Side-Chain Edits in a Minibinder Against UPF0225 Protein HNO83_13795

The target was UPF0225 protein HNO83_13795 from Actinomycetes, or possibly one domain of it: MTSRCPCLSGETYDACCGPLHRGEPAPTAERLMRSRFSAFALGDAGYLLRSWHPSTRPSALELDPGLTWYRLDIEHAERGGPFDRDGVVAFTAYYKGSERGSVHEVSRFVREGRDWFYLDALTAP

The starting design was a 66-residue minibinder: QHLSDYDLFYLKEKKIMKKELKRKKKELKKGVDKEYFTEKELEEEFEIIMKHARWTFYVHVKPLLQ

In silico complex, binder last:
């Protein structure tokens, strides 16, 4: 019995984001982005901090336990492939708490060695 | 012999990734990105992405084969 991955790839958690949460490097920026969404959904702040680039990593991260993150739409990606050193992923993430909401972000990712890291958000033009 | 949709995807993806690997190796010899990759590391990335080819097929390709 295996739960579906929170990132809604259509695969189970153990076949999608789980290995990344357990320390396997993400092969692409998209996979890192999905793993970070899954970490938000599971309340795993430690993974979010570990996958954040040290130059931009906040000193502390508090997740709102009143929010349920239930949907991720990957809208666009530039680079971030297996032979790239950087990438950009645009997405919309959906949540609910007392009311429903969403966050649209264009996120930058960088690779150091085998590891992809979240760098920061680009502001909407 | 009949190949599955995944088998056809895998063969095509491998060919594409080999061409991209060759291009990246040529760029590396010209000094592009050499601070980030060695030739051995590029080969390792090829192997890793091919290890994930089944995920890629079922997440991005199969849904489009209606």
């Amino acid at each position: 019995m295996t739960s579906r991955c929170p990132c809604l790839s259509g695969e189970t958690y153990d076949a999608c984001c789980g290995p990344l949460h357990r320390g396997e490097p993400a092969p692409t920026a998209e996979r890192l982005m999905r793993s970070r969404f899954s970490a938000f959904a599971l309340g795993d702040a430690g993974y979010l901090l570990r996958s954040w680039h040290p130059s931009t990593r906040p000193s502390a991260l508090e997740l709102d336990p009143g929010l349920t993150w239930y949907r991720l739409d990957i809208e666009h990606a530039e680079r971030g492939g297996p032979f790239d050193r950087d990438g950009v992923v645009a997405f919309t993430a959906y949540y609910k708490g007392s009311e429903r909401g969403s966050v649209h972000e264009v996120s930058r990712f960088v690779r150091e060695g085998r590891d992809w890291f979240y760098l920061d958000a680009l502001t909407a033009p | 012999q009949h190949l599955s949709d995944y088998d056809l995807f895998y063969l095509k993806e491998k060919k594409i990734m080999k061409k991209e690997l060759k291009r990246k190796k040529k760029e590396l010899k010209k000094g592009v990105d050499k601070e980030y990759f060695t030739e051995k590391e590029l080969e390792e990335e090829f192997e890793i992405i091919m290890k994930h080819a089944r995920w890629t097929f079922y997440v991005h390709v199969k849904p489009l084969l209606q």

Every structure and binding outcome described here was computed rather than measured.

The Ile49Tyr design, edited in the binder's second helix, was set against the starting sequence, and its predicted binding was far superior. Isoleucine had rested against target Pro82, whereas tyrosine reached both Pro82 and Thr28, which lie in separate target loops. Binder Met17 also gained contact with target Pro82 and Phe83, and binder Glu45 with Pro82. The larger, flat ring probably spanned the loops better and helped seat the residues around it. This design became the incumbent.

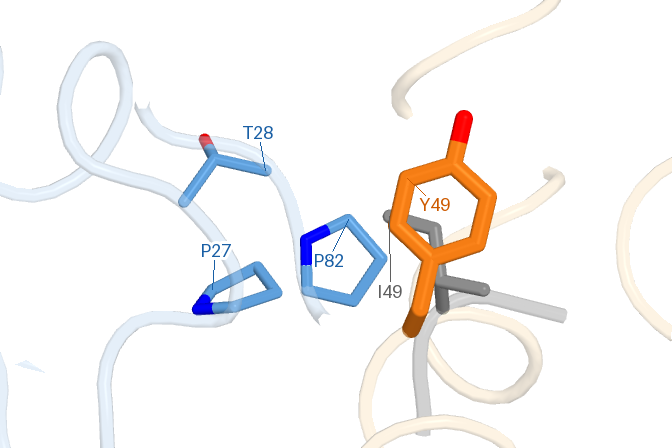
Ile49Tyr near target Pro27, Thr28 and Pro82, with the old side chain in gray, the new one in orange and target residues in blue. These views use one predicted model apiece and draw its polar contacts as dashes; some don't hold up in repeat predictions, and the text doesn't count them.

With Phe37Leu, in the binder's loop, the modelled affinity seemed about the same as the incumbent's. Phenylalanine had touched target Phe83, Asp84, Arg85 and Arg111. Leucine kept only Arg111 and added target Gly113, so a smaller hydrophobic group apparently sufficed. The edit was not retained.

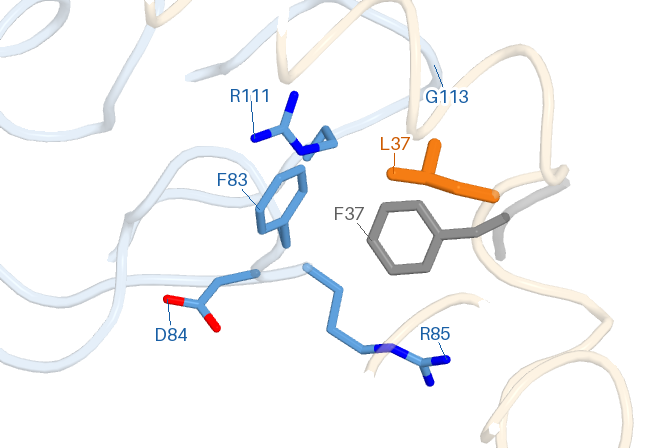
Phe37Leu beside target Phe83, Asp84, Arg85, Arg111 and Gly113.

For Trp55Phe, in the second helix, predicted affinity declined sharply. Both rings lay against target Ser9, Cys16, Arg31 and Arg34, so these contacts did not explain the loss, although elsewhere binder Phe37 parted from target Arg85 and binder Ile48 from target Arg114. The broader indole may have covered the site more fully. Trp55 stayed.

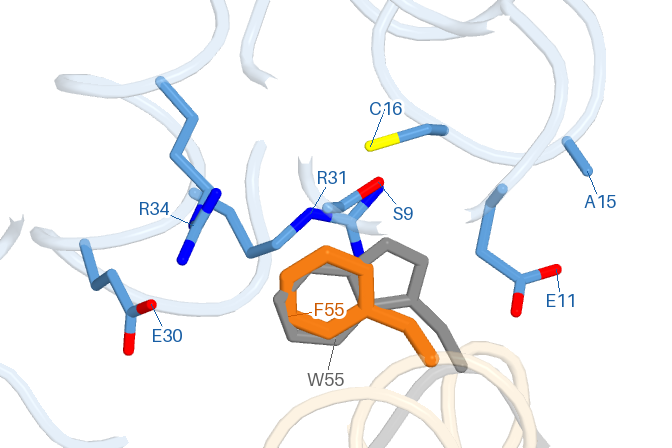
Trp55Phe among target Ser9, Glu11, Ala15, Cys16, Glu30, Arg31 and Arg34.

When Trp55Lys/Val59Gln was compared with the incumbent, its computed binding was far inferior. The edits removed the indole and a valine, one helical turn along, that had touched target Ser9. The new side chains could not be placed reliably, leaving their contacts unknown. Flexible polar groups were plausibly poor substitutes for hydrophobic packing, but neither edit could be blamed alone, and both were dropped.

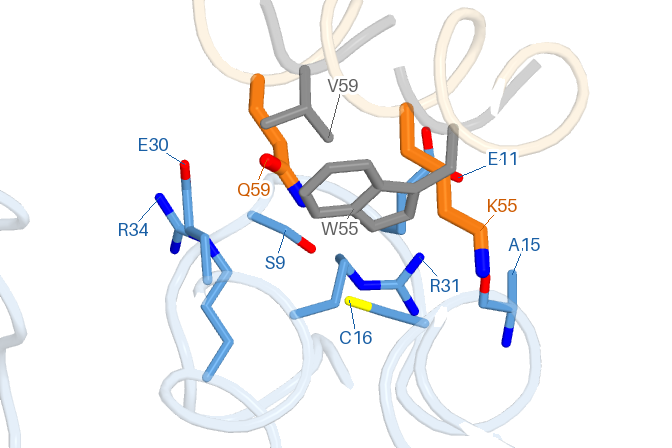
Trp55Lys/Val59Gln with target Ser9, Glu11, Ala15, Cys16, Glu30, Arg31 and Arg34.

The predicted affinity of Tyr58Asn, late in the second helix, was higher than the incumbent's. Tyrosine had only grazed target Glu11, while asparagine settled against it and formed a hydrogen bond. Binder Trp55 now reached Glu11 too. The short amide probably placed a hydrogen-bond donor better than the long phenol had. This design became the incumbent.

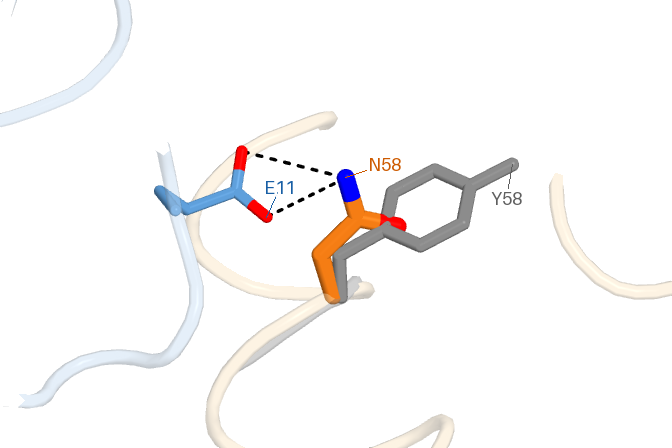
Tyr58Asn next to target Glu11.

For Glu41Asp/Glu45Asn, early in the second helix, modelled affinity improved. Glu41 had lacked a stable partner, but aspartate touched target Gly113. Glu45 had lain against target Pro82 and Phe83 and formed a salt bridge with Arg111; asparagine instead made hydrogen bonds to Arg111 and the backbone of Gly113. The binder's loop also engaged that glycine, through Phe37 packing and a backbone-to-backbone hydrogen bond from Tyr36. Shorter side chains may have allowed a closer approach, though the contributions of the two edits were not separated. Both entered the incumbent.

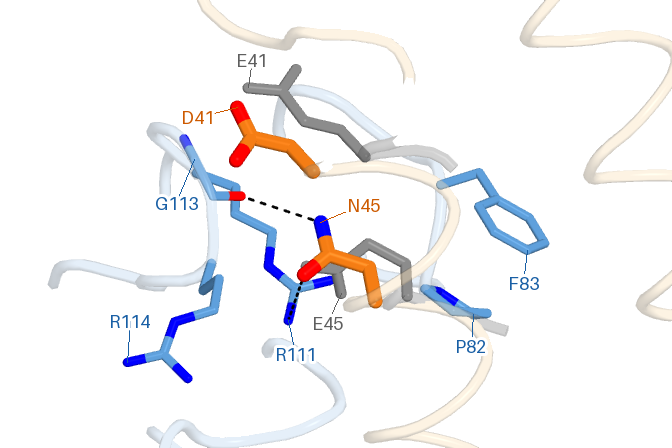
Glu41Asp/Glu45Asn near target Pro82, Phe83, Arg111, Gly113 and Arg114.

Leu21Phe/Tyr49Phe, with an edit in each helix, was set against this incumbent, and its predicted binding was indistinguishable. Binder position 21 still met target Phe83, and position 49 still bridged target Thr28 and Pro82. The replacements seemed to do the same work as the originals, and neither was kept.

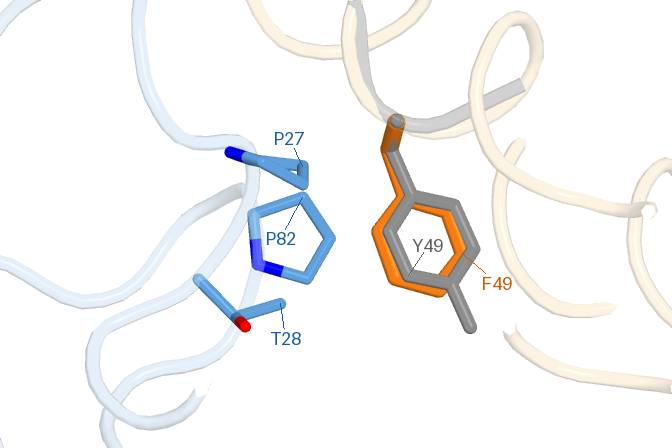
The Tyr49Phe edit of the pair, with target Pro27, Thr28 and Pro82.

The computed affinity of Val59Ala, near the end of the second helix, appeared unchanged. Valine had touched target Ser9, whereas the shorter alanine made no lasting contact, suggesting that this interaction contributed little. The incumbent kept valine.

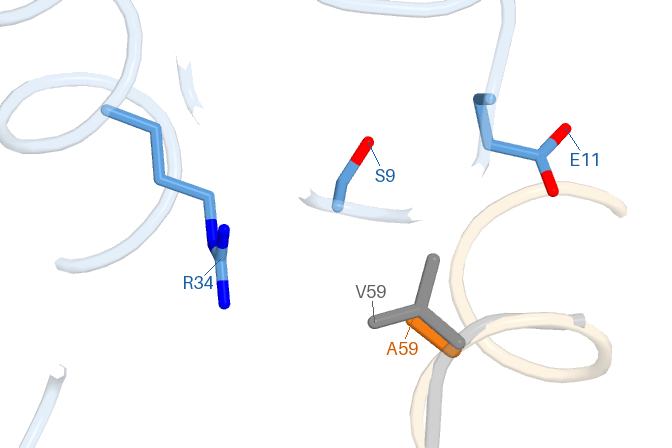
Val59Ala near target Ser9, Glu11 and Arg34.

For His52Arg, midway along the second helix, predicted affinity held steady. Histidine had packed against target Pro27 and Arg31 and hydrogen-bonded to the latter. Arginine kept Pro27, reached target Pro19 and formed a salt bridge with target Glu24. One polar interaction may have compensated for the other, and the edit was not adopted.

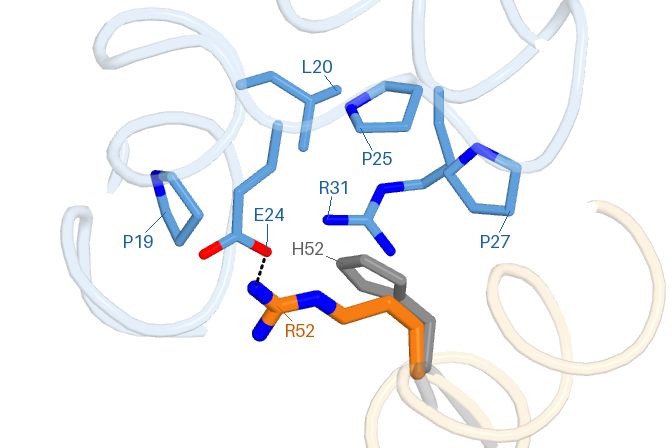
His52Arg among target Pro19, Leu20, Glu24, Pro25, Pro27 and Arg31.

Asn45Met was compared with the incumbent and found equivalent in modelled binding. The hydrogen bonds from asparagine to target Arg111 and Gly113 disappeared, as did the one from binder Tyr36 to Gly113. Methionine lay along target Phe83, Arg111 and Arg114, and this packing presumably offset the losses. Asn45 remained.

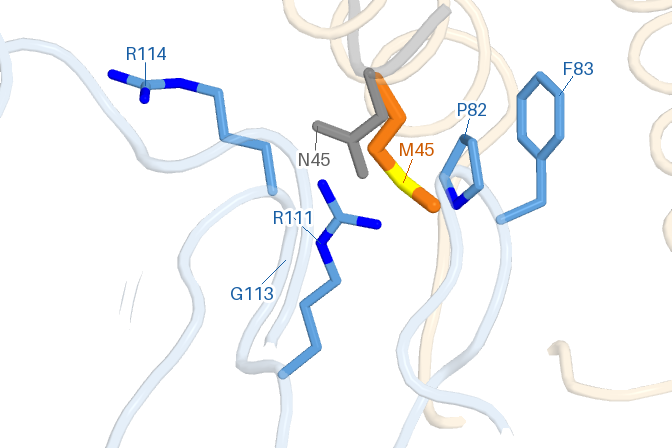
Asn45Met beside target Pro82, Phe83, Arg111, Gly113 and Arg114.

With Tyr49Phe alone, the expected affinity seemed to match the incumbent's. Phenylalanine preserved the contacts with target Thr28 and Pro82, which implied that the ring of tyrosine mattered more than its hydroxyl. The incumbent was unchanged.

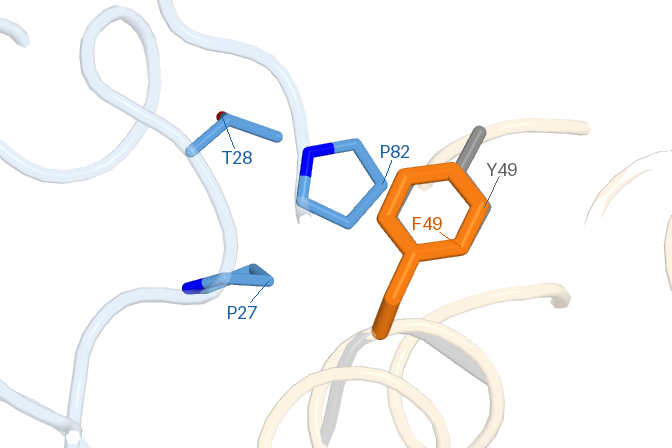
Tyr49Phe with target Pro27, Thr28 and Pro82.

For Trp55Glu, computed affinity declined. Glutamate stayed against target Cys16 and Arg31 and formed a salt bridge with the arginine, but it lost target Ser9, Glu11 and Arg34. Binder Asn58 also ceased to pack against Glu11, and the binder's loop lost its hold on target Gly113. A complementary charge apparently could not replace the broad face of the indole, and the edit was dropped.

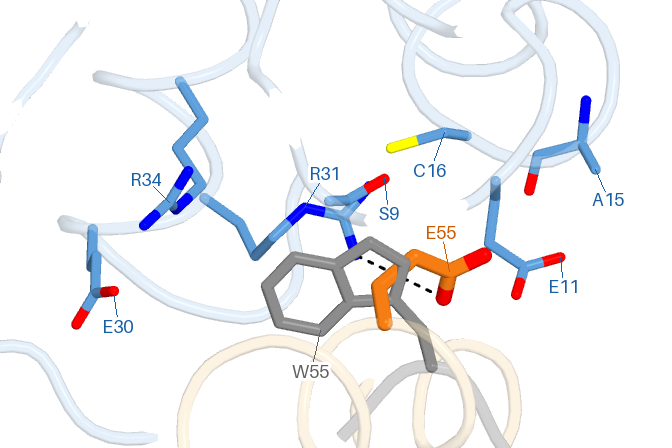
Trp55Glu among target Ser9, Glu11, Ala15, Cys16, Glu30, Arg31 and Arg34.

Set against the incumbent, Tyr49Trp was indistinguishable in predicted binding. Like tyrosine, tryptophan touched target Thr28 and Pro82. A single ring seemed enough to span these loops, and tyrosine stayed.

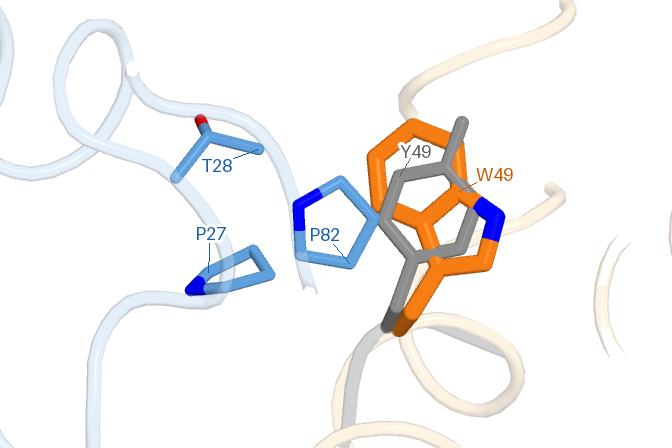
Tyr49Trp near target Pro27, Thr28 and Pro82.

The modelled affinity of the combination Asn45Met/Tyr49Trp appeared the same as the incumbent's. Methionine again traded hydrogen bonds for packing against target Phe83, Arg111 and Arg114, while tryptophan held target Thr28 and Pro82. Edits that had been neutral separately were also neutral together, and the pair was set aside.

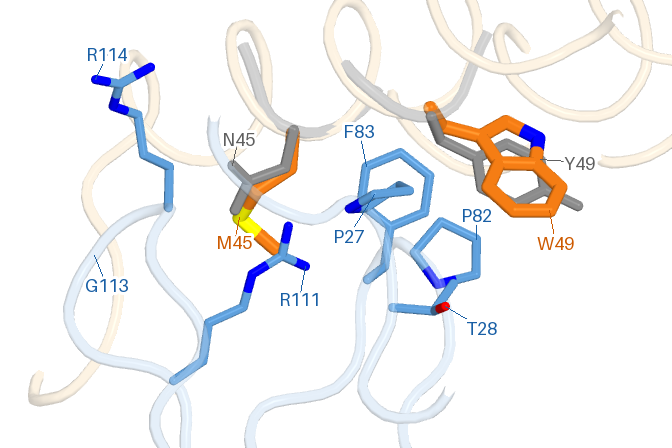
Asn45Met/Tyr49Trp with target Pro27, Thr28, Pro82, Phe83, Arg111, Gly113 and Arg114.

For Met17Arg, in the first helix, predicted affinity held steady. Methionine had rested on target Pro82 and Phe83, which arginine merely brushed. This packing, acquired with Ile49Tyr, was therefore probably not the main source of that earlier gain. Met17 was retained.

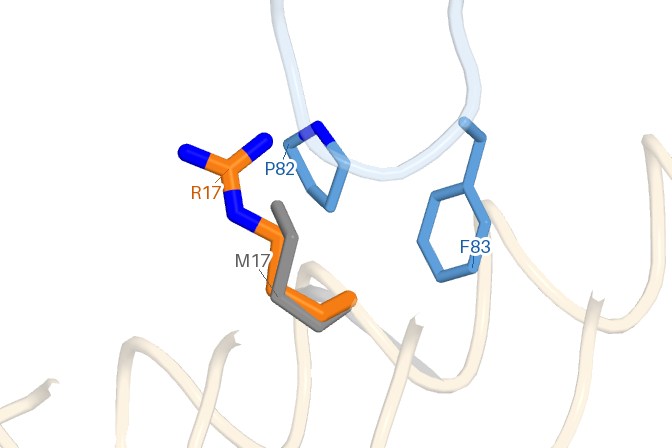
Met17Arg beside target Pro82 and Phe83.

When Phe46Asp, in the second helix, was weighed against the incumbent, its computed binding was about equal. Both side chains touched target Phe83, and the contacts did not explain why so large a chemical change mattered so little. The edit was not carried forward.

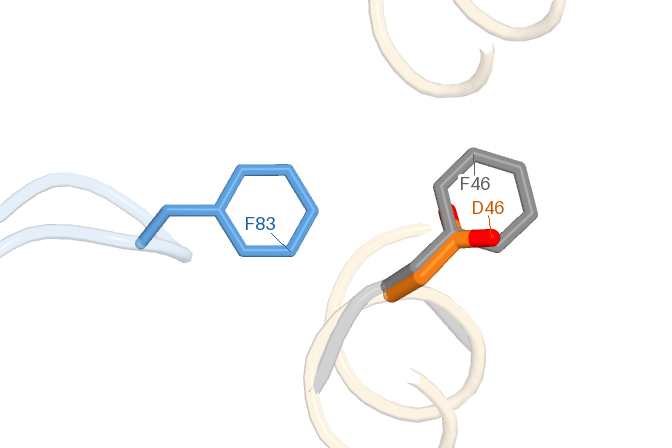
Phe46Asp next to target Phe83.

The best design overall carried Glu41Asp/Glu45Asn/Ile49Tyr/Tyr58Asn and was predicted to bind far better than the start, with a confidently modelled interface. Its sequence was: QHLSDYDLFYLKEKKIMKKELKRKKKELKKGVDKEYFTEKDLEENFEIYMKHARWTFNVHVKPLLQ

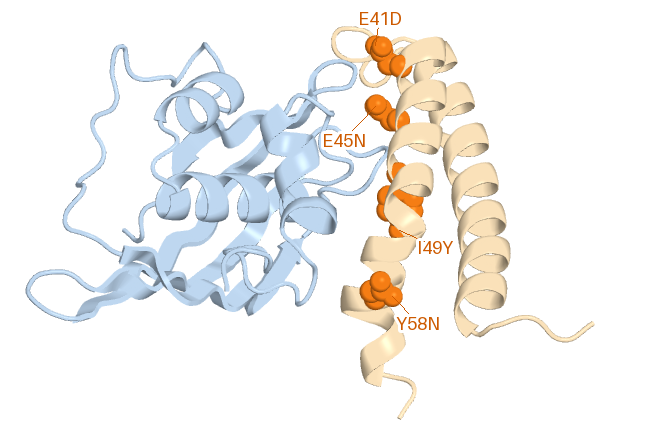
The final complex, with the target in pale blue, the binder in pale orange and the side chains that differ from the start as orange spheres.

The predictions favored a binder with two aromatic anchors on its second helix. Position 49 called for a ring across target Thr28 and Pro82, with tyrosine, phenylalanine and tryptophan serving about equally. Position 55 called for tryptophan against target Ser9, Glu11, Cys16, Arg31 and Arg34. On either side of these anchors, short polar side chains were favored: Asn58 bonding to target Glu11, and Asp41 together with Asn45 near target Arg111 and Gly113, although methionine served as well at position 45.

Binder positions 17, 21, 37, 46, 52 and 59 contacted the target, but each tolerated a replacement without predicted gain. The choices the predictions argued against were isoleucine at 49, tyrosine at 58, the glutamate pair at 41 and 45, and a smaller side chain in place of Trp55, even one that kept an aromatic ring or offered a salt bridge.